# Shaping a nanobody against a bacterial DUF1653 protein

The target is a bacterial protein containing a DUF1653 domain. Its binding site spans several strands, the neighbouring loops and the C-terminal tail.

Target sequence: MTTPKPKNQELKTPGRYRHYKGSDYDVYEVATHSEDESSLVVYRPCYGEKALWVRPLSMFEEEVLVEGKSVPRFAYIGEIPNDEKMI

The binder is a nanobody (VHH) of 119 residues, with three variable loops, CDR1 to CDR3, carried on a framework.

Starting sequence: QWQLVESGGGLVQAGGSLRLSCTASGFTGNIVYSGWYRQTAGNEREWVAFINARGRTEYADSVKGRFTISRDNAKNTVYLQMNSLKPEDTAVYYCATIVLDGYEVTLYWGQGTPVTVSS

This is the structural model for those sequences.
């Protein structure tokens, strides 16, 4: 279903992303894990408590099959609005 | 004990300059995002500028061209150089920092440093 992508690739940050199930997330940065040099996406949901989370870059960028069609798990939908750029 | 300490605020005349500092101490992990915010009485905090770990910067339209954010990693310090100050820049300025330690991500805020710009 999904394949890993190369580390350290261009993800638009900061930016608003839509999960394929419809929920929106704000991505702030792609950071490097200091011990294994892996790339981690730093983001939060636009809903609920809006806690900060991390996810491996490859898992953030992966594609999923939805009704036989390959779509991104998280798709860039725009800049975070200026009035919502609060951390 | 984790701390962000802002300094450099004060009273300045319009057209003048100030340099704010935000120094992080007492933490492990890496700073992955730093930002400056400001707040006037009775209003919500307003984003001013950020710098990420790769050195990318962005600025609110109201300060673009006048303010510059920068970082000195050796000192764990983020700066906000504020030039051509206007009375509407009067606020308490706060720094905020996202720290990644292993897989743990945490947001820290400083205590605030007041800036008053007189006409």
């Amino acid at each position: 279903m999904t394949t890993p992508k190369p580390k350290n690739q261009e993800l638009k940050t900061p930016g608003r992303y839509r999960h394929y199930k419809g929920s929106d997330y704000d991505v702030y940065e792609v950071a490097t894990h200091s011990e294994d040099e892996s790339s981690l996406v730093v983001y939060r949901p636009c809903y609920g408590e809006k806690a900060l989370w991390v996810r491996p870059l490859s898992m953030f960028e992966e594609e999923v099959l939805v009704e036989g069609k390959s779509v991104p798990r998280f798709a860039y939908i725009g800049e975070i609005p200026n009035d919502e750029k609060m951390i | 004990q984790w701390q962000l300490v802002e300094s450099g605020g004060g009273l300045v005349q319009a057209g003048g300059s100030l340099r704010l500092s935000c120094t992080a101490s007492g933490f492990t992990g890496n700073i992955v995002y730093s930002g400056w915010y400001r707040q006037t009485a009775g209003n919500e905090r307003e984003w001013v500028a950020f710098i990420n770990a790769r050195g990318r910067t962005e600025y609110a339209d109201s300060v673009k061209g006048r303010f510059t954010i920068s970082r000195d990693n050796a000192k764990n310090t983020v700066y906000l150089q504020m030039n051509s100050l206007k009375p509407e820049d009067t606020a308490v300025y706060y720094c905020a920092t996202i720290v990644l330690d292993g897989y743990e991500v945490t947001l820290y805020w400083g205590q605030g440093t007041p800036v008053t710009v007189s006409s």

Every structure and binding effect here comes from computational prediction, so each is a plausible estimate and none is a measurement. Residues are numbered sequentially along each chain, without an antibody numbering scheme. Each mutant is made from, and compared with, the best design so far, called the working design.

## CDR1 and the edge of the strands

What is the expected binding outcome of N30S + Y33I? Probably much improved binding. The binder's Asn30 only grazes target Thr32 and Ser34, and serine there has no lasting contact. The binder's Tyr33 rests against target Tyr28 and Ile87, whereas the smaller isoleucine just brushes target Pro14 and Tyr28.

Elsewhere, binder Val32 gains contact with target Glu29 and Val42, and framework Tyr37 forms a hydrogen bond to the backbone of target Lys85. Hydrogen bonds from the binder's Ala53 backbone to target Glu29 and from its Arg54 to target Thr13 disappear. Removing a bulky ring may let the neighbours settle closer, although neither replacement is tested alone. Both are carried into the working design.

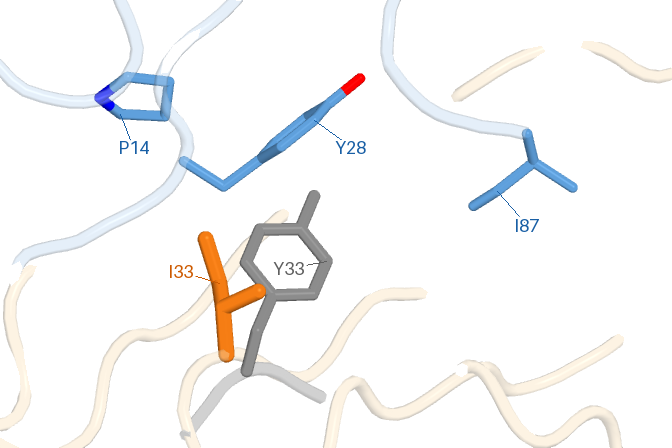
Y33I near target Pro14, Tyr28 and Ile87, with the old side chain in gray, the new one in orange and the target's residues in blue. Each close-up shows one of several predicted models, with close polar atoms joined by dashes; the discussion ignores those that don't recur across predictions.

## CDR3 and CDR2 across the strands

In which direction is Y103Q + V105M predicted to shift affinity? Sharply downward. In the working design, Tyr103 lies against target His33, Leu40 and Val54, while the binder's Val105 covers target Leu52, Trp53 and Val54. The mutant cannot be placed reliably on the target, so its contacts are unknown. Trading a ring and a compact branched group for flexible chains, one of them polar, plausibly suits this largely hydrophobic surface poorly.

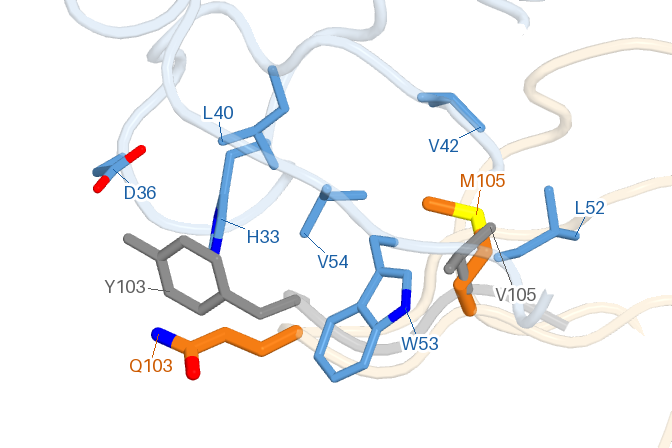
Y103Q + V105M with target His33, Leu40, Leu52, Trp53 and Val54.

Does R54G + Y103F make the binder more or less effective? Less effective, by the prediction. Phenylalanine at binder position 103 keeps the tyrosine's contacts with target His33, Leu40 and Val54. In CDR2, however, glycine gives up Arg54's salt bridge to target Glu29 and offers no steady contact in return. The lost charge pair is the likelier cause, though a cost from removing the tyrosine hydroxyl cannot be excluded.

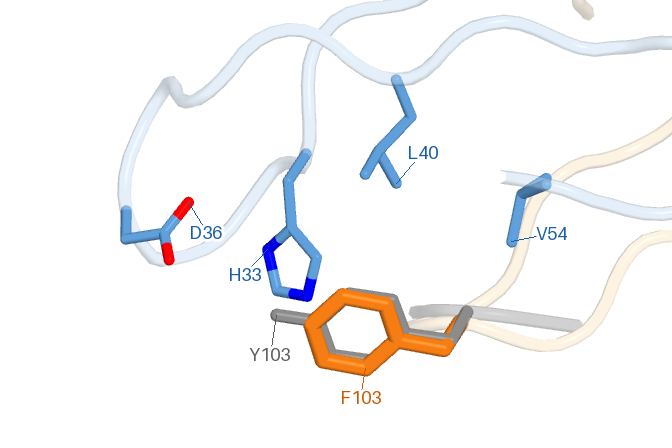
Y103F beside target His33, Asp36, Leu40 and Val54.

How does R54Q + I98F compare with the working design in predicted affinity? It falls far short. Neutral glutamine cannot reproduce the salt bridge from binder Arg54 to target Glu29, and phenylalanine puts a broad ring where binder Ile98 meets target Leu52. No dependable bound arrangement emerges, so lost charge and crowding remain possible explanations only.

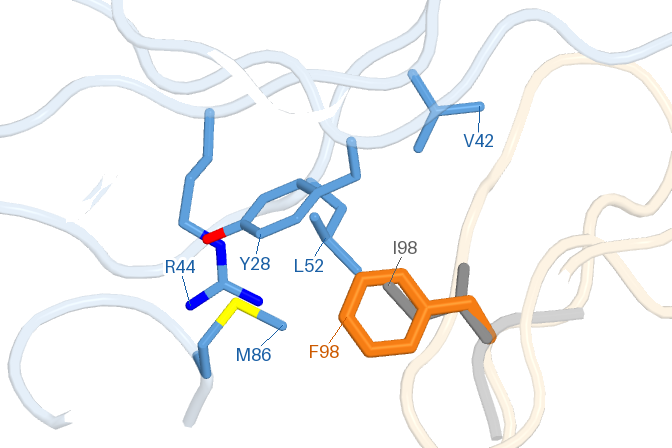
I98F among target Tyr28, Val42, Arg44, Leu52 and Met86.

## CDR2 and the framework beside the tail

Is E58W expected to weaken or strengthen the binder's grip? The prediction is a much weaker grip. Glu58 in CDR2 touches target Pro14 and forms a salt bridge with target Lys85. Tryptophan still meets the proline and reaches target Met86, but cannot pair with a charge.

Target Lys85 also loses its backbone hydrogen bond with binder Tyr37 and its packing with binder Trp47 and Phe50. New contacts, from binder Trp47 to target Met86 and binder Arg54 to target Thr13, do not make up the difference. The glutamate may help hold the tail against this whole group of aromatic residues.

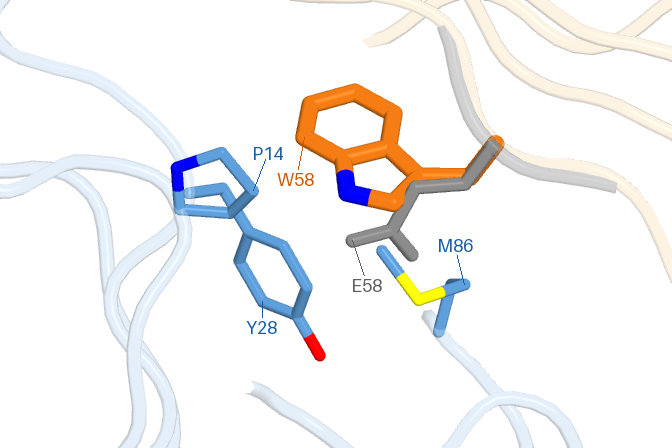
E58W with target Pro14, Tyr28 and Met86, the old binder laid onto the new pose.

## CDR3 on the hydrophobic patch

What binding outcome is expected from I98L? Probably diminished binding. The binder's Ile98 sits against target Leu52, while leucine only skims target Val42, Leu52 and Ile87. The two side chains are equal in size and similarly hydrophobic, so shape is the likely difference: branching next to the backbone seems to fit this spot better.

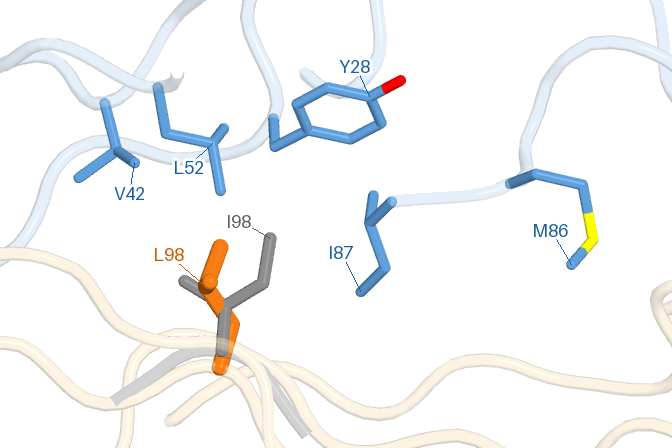
I98L among target Tyr28, Val42, Leu52, Met86 and Ile87.

Which way does L100E + Y103E move affinity? Affinity likely drops steeply. Binder Leu100 and Tyr103 both lean on target Leu40, and the tyrosine also covers target His33 and Val54. The mutant has no trustworthy placement from which to read contacts. Burying carboxylates against nonpolar side chains is generally costly because they must shed water, and that may be the difficulty here.

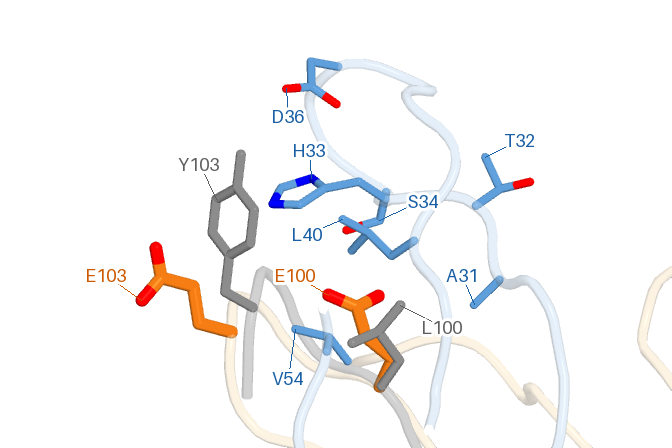
L100E + Y103E near target Ala31, His33, Asp36, Leu40 and Val54.

Does L100F render the binder more or less effective? Far less effective, as modelled. Leucine at this position contacts target Leu40, and phenylalanine extends to target Ala31, Thr32 and His33 as well. Binder Val105 also picks up target Val42, but binder Tyr103 loses target His33 and Leu40. The new ring appears to displace its neighbour, which may account for part of the loss. A residue can touch more of the target while the loop as a whole fits less well.

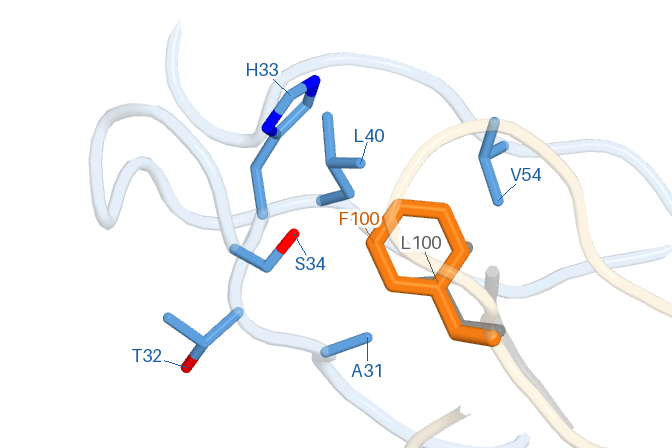
L100F beside target Ala31, Thr32, His33 and Leu40.

How does the computed affinity of Y103G compare with that of the working design? It falls short. Where the tyrosine covers target His33, Leu40 and Val54, glycine makes only glancing contact with that histidine and valine. In CDR2, Phe50 also leaves target Pro14, and Arg56 loses its hydrogen bond to the backbone of target Thr13. This single replacement suggests that the tyrosine supplies useful packing and may steady the binder's overall position.

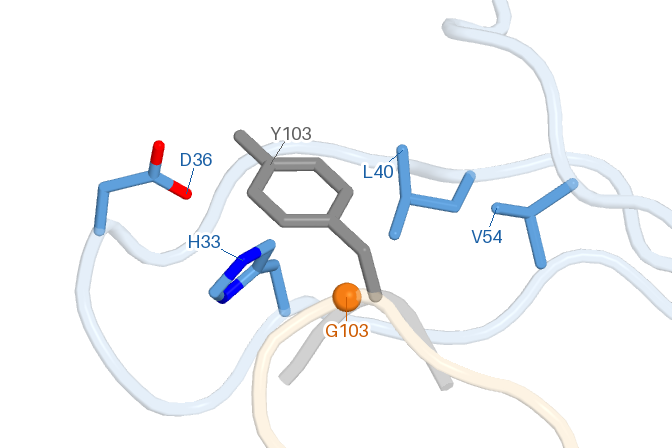
Y103G with target His33, Asp36, Leu40 and Val54.

Would G102H + V105I loosen or tighten the grip on the target? It is predicted to loosen it. Binder Gly102 scarcely meets target His33 and Leu40, whereas histidine hydrogen-bonds through its backbone to target His33 and both touches and hydrogen-bonds to target Glu35. Isoleucine at binder position 105 retains target Leu52, Trp53 and Val54 and adds Val42. These apparent gains do not explain the decline.

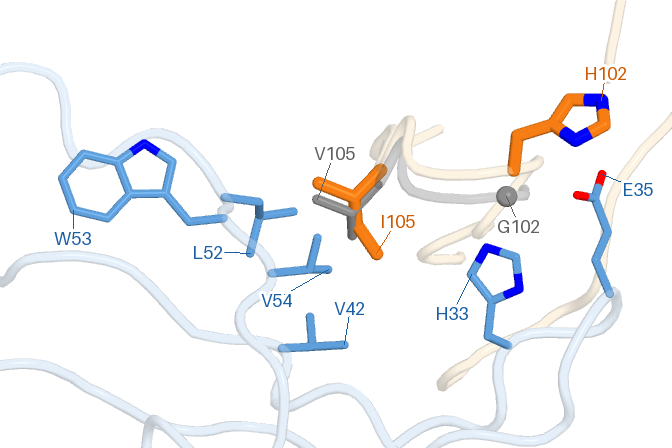
G102H + V105I with target His33, Glu35, Val42, Leu52, Trp53 and Val54.

## The strand face and its rim

What is the likely binding outcome of V32R + E58D? Probably greatly diminished binding. Binder Val32 nestles against target Glu29, Ala31 and Val42, where a long, charged arginine may not fit. Aspartate keeps the charge of binder Glu58 but has less reach toward target Lys85. Either replacement could be responsible, and the mutant's position is too uncertain to distinguish them.

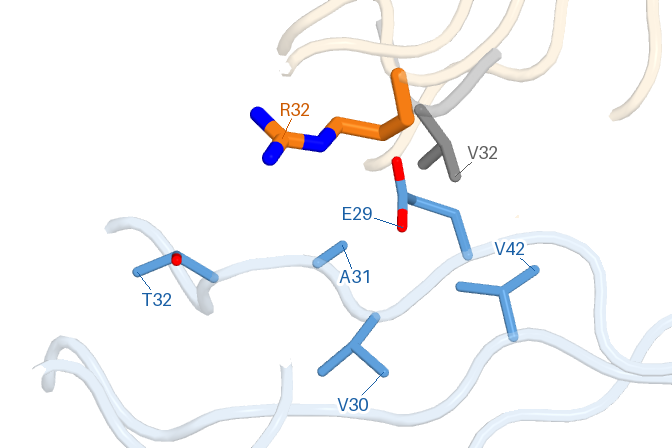
V32R near target Glu29, Ala31 and Val42, the mutant laid onto the earlier design's pose.

In which direction should Y103M + L107R shift affinity? Neither; affinity is likely about unchanged. Methionine at binder position 103 keeps target His33 and Leu40 but lets go of Val54. Arginine at binder position 107 preserves the leucine's contact with target Ile87 and adds a hydrogen bond to its backbone, while approaching the like charge of target Arg44.

Binder Arg54 also gains a hydrogen bond to the backbone of target Val30, and binder Ala96 meets target Ile87. Gains and costs may cancel, and the working design stays as it is.

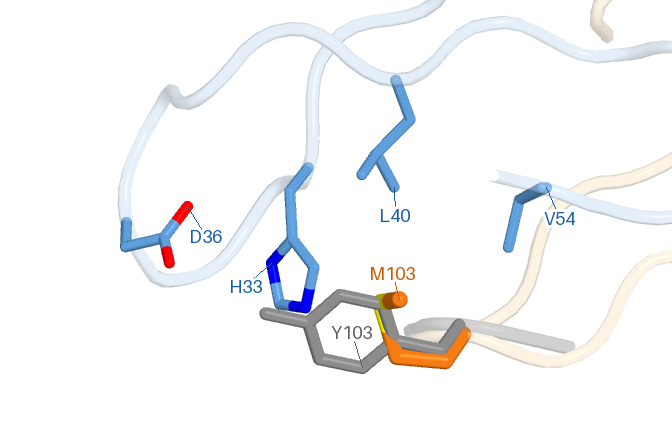
Y103M beside target His33, Asp36, Leu40 and Val54.

Is the binder more or less effective with Y103W + T106W? It is computed to be less effective. Tryptophan at binder position 103 retains target His33 and Leu40, hydrogen-bonds to that histidine, and exchanges target Val54 for Pro56. Binder position 106 has no consistent target contact before or after. The larger ring at 103 may sit less comfortably, or the one at 106 may alter the loop; the contacts do not settle it.

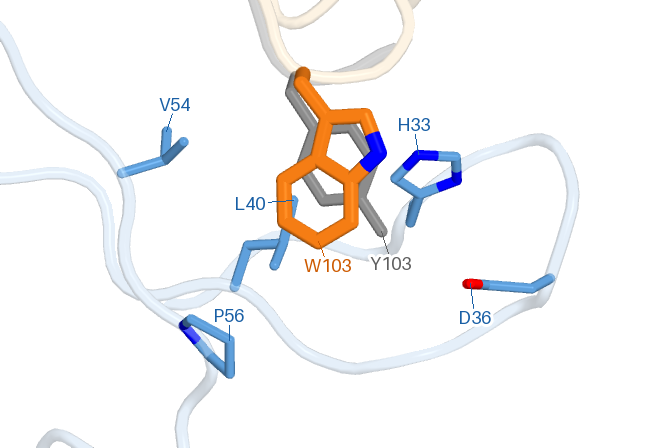
Y103W with target His33, Leu40, Val54 and Pro56.

## CDR2 and the target's charged residues

How does E58F + Y103V measure up to the working design in expected affinity? It falls well short, with no credible bound arrangement. Phenylalanine removes the charge that pairs binder Glu58 with target Lys85, and valine offers less surface than tyrosine to target His33, Leu40 and Val54. Earlier single replacements at both positions suggest that each could contribute.

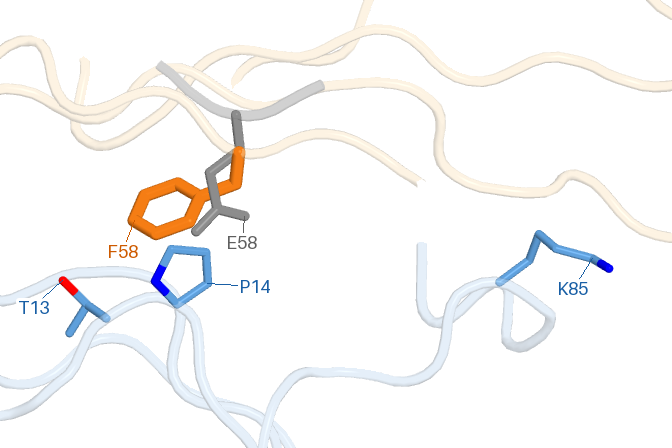
E58F near target Thr13, Pro14 and Lys85.

Does N52P + E58Y strengthen or weaken the binder's grip? It greatly weakens the modelled grip. Proline still touches target Glu29 but lacks the hydrogen bond that binder Asn52 makes to it. Tyrosine at binder position 58 lies against target Thr13 and Pro14 and bonds to the threonine's backbone, giving up the salt bridge to target Lys85.

As with E58W, binder Tyr37, Trp47 and Phe50 all lose hold of that lysine. Binder Ile33 gains target Tyr28 and binder Trp47 gains target Met86, without rescuing the mutant. The repeated pattern supports an anchoring role for the glutamate, though the proline may add its own cost.

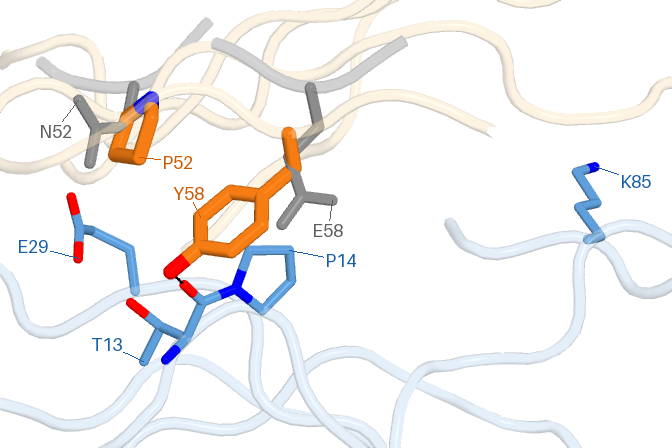
N52P + E58Y with target Thr13, Pro14, Glu29 and Lys85.

What is the expected effect of R54F + L107F on binding? Probably a large loss. Phenylalanine at binder position 54 only brushes target Glu29 and Val30, where arginine forms a salt bridge with the glutamate. At binder position 107, the ring meets target Ile87 just as leucine does. Binder Phe50 loses target Pro14, while binder Arg56 trades its hydrogen bond to the target's Thr13 backbone for contact with that proline. The disturbance centres on CDR2, which points toward R54F without isolating it.

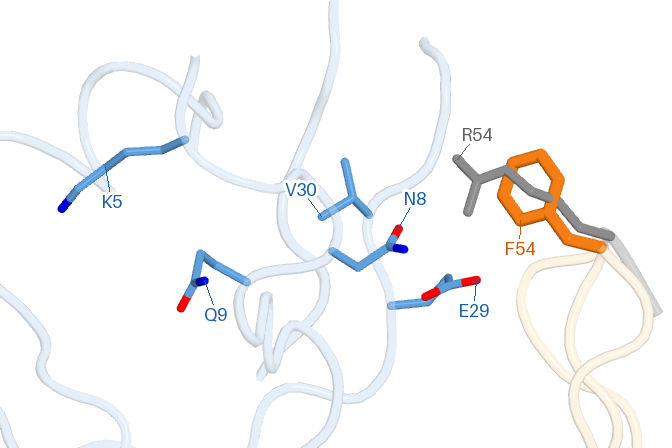
R54F near target Lys5, Asn8, Gln9, Glu29 and Val30.

## The base of CDR3

Which way is L107P predicted to move affinity? Upward; affinity likely rises. Binder Leu107 contacts target Ile87, and proline touches both that residue and target Leu52. Binder Tyr37 gains packing against target Lys85, and binder Ala96 against target Ile87. Proline's compact ring restricts the backbone, which may steady CDR3 and leave room for the tail to tuck in. This replacement joins the working design.

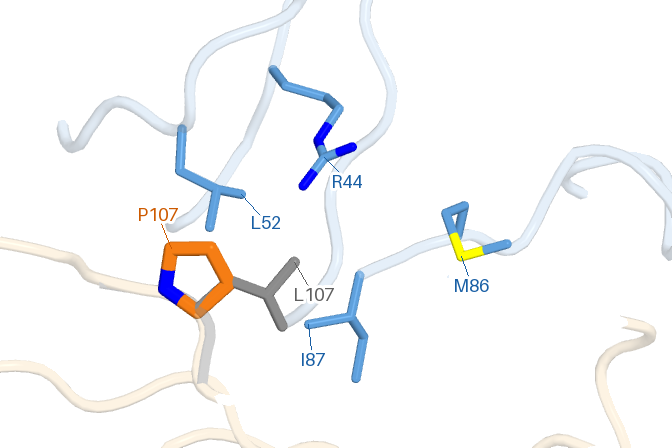
L107P among target Arg44, Leu52, Met86 and Ile87.

## The whole interface

The best design overall carries N30S + Y33I + L107P. It is predicted to bind far better than the starting nanobody, with moderate confidence in the modelled interface.

Final sequence: QWQLVESGGGLVQAGGSLRLSCTASGFTGSIVISGWYRQTAGNEREWVAFINARGRTEYADSVKGRFTISRDNAKNTVYLQMNSLKPEDTAVYYCATIVLDGYEVTPYWGQGTPVTVSS

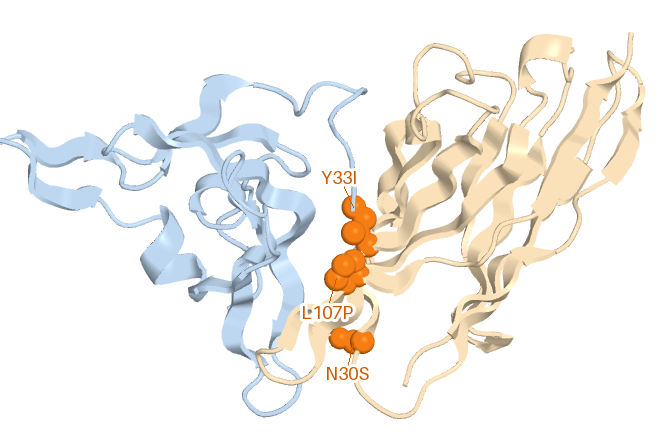
The final complex, with the target in pale blue, the binder in pale orange and the side chains that differ from the start as orange spheres.

On the target's strands, the predictions favor closely fitted hydrophobic side chains: binder Val32, Ile98, Leu100 and Val105 against target Ala31, Leu40, Val42 and Leu52 through Val54. Tyrosine suits binder position 103, although methionine is tolerated alongside L107R. Around this patch they favor complementary polar groups, with binder Asn52 and Arg54 engaging target Glu29, and binder Glu58 paired with target Lys85.

At the target's tail, they favor the aromatic surface of binder Tyr37, Trp47, Phe50 and Trp109, with a compact proline at binder position 107. In CDR1, they prefer the smaller Ile33 together with Ser30. They argue against removing either salt bridge, changing the branching at binder position 98, putting a phenylalanine at 100 or stripping the side chain from 103. With less certainty, since those replacements come in pairs, they also argue against placing charges on the hydrophobic patch.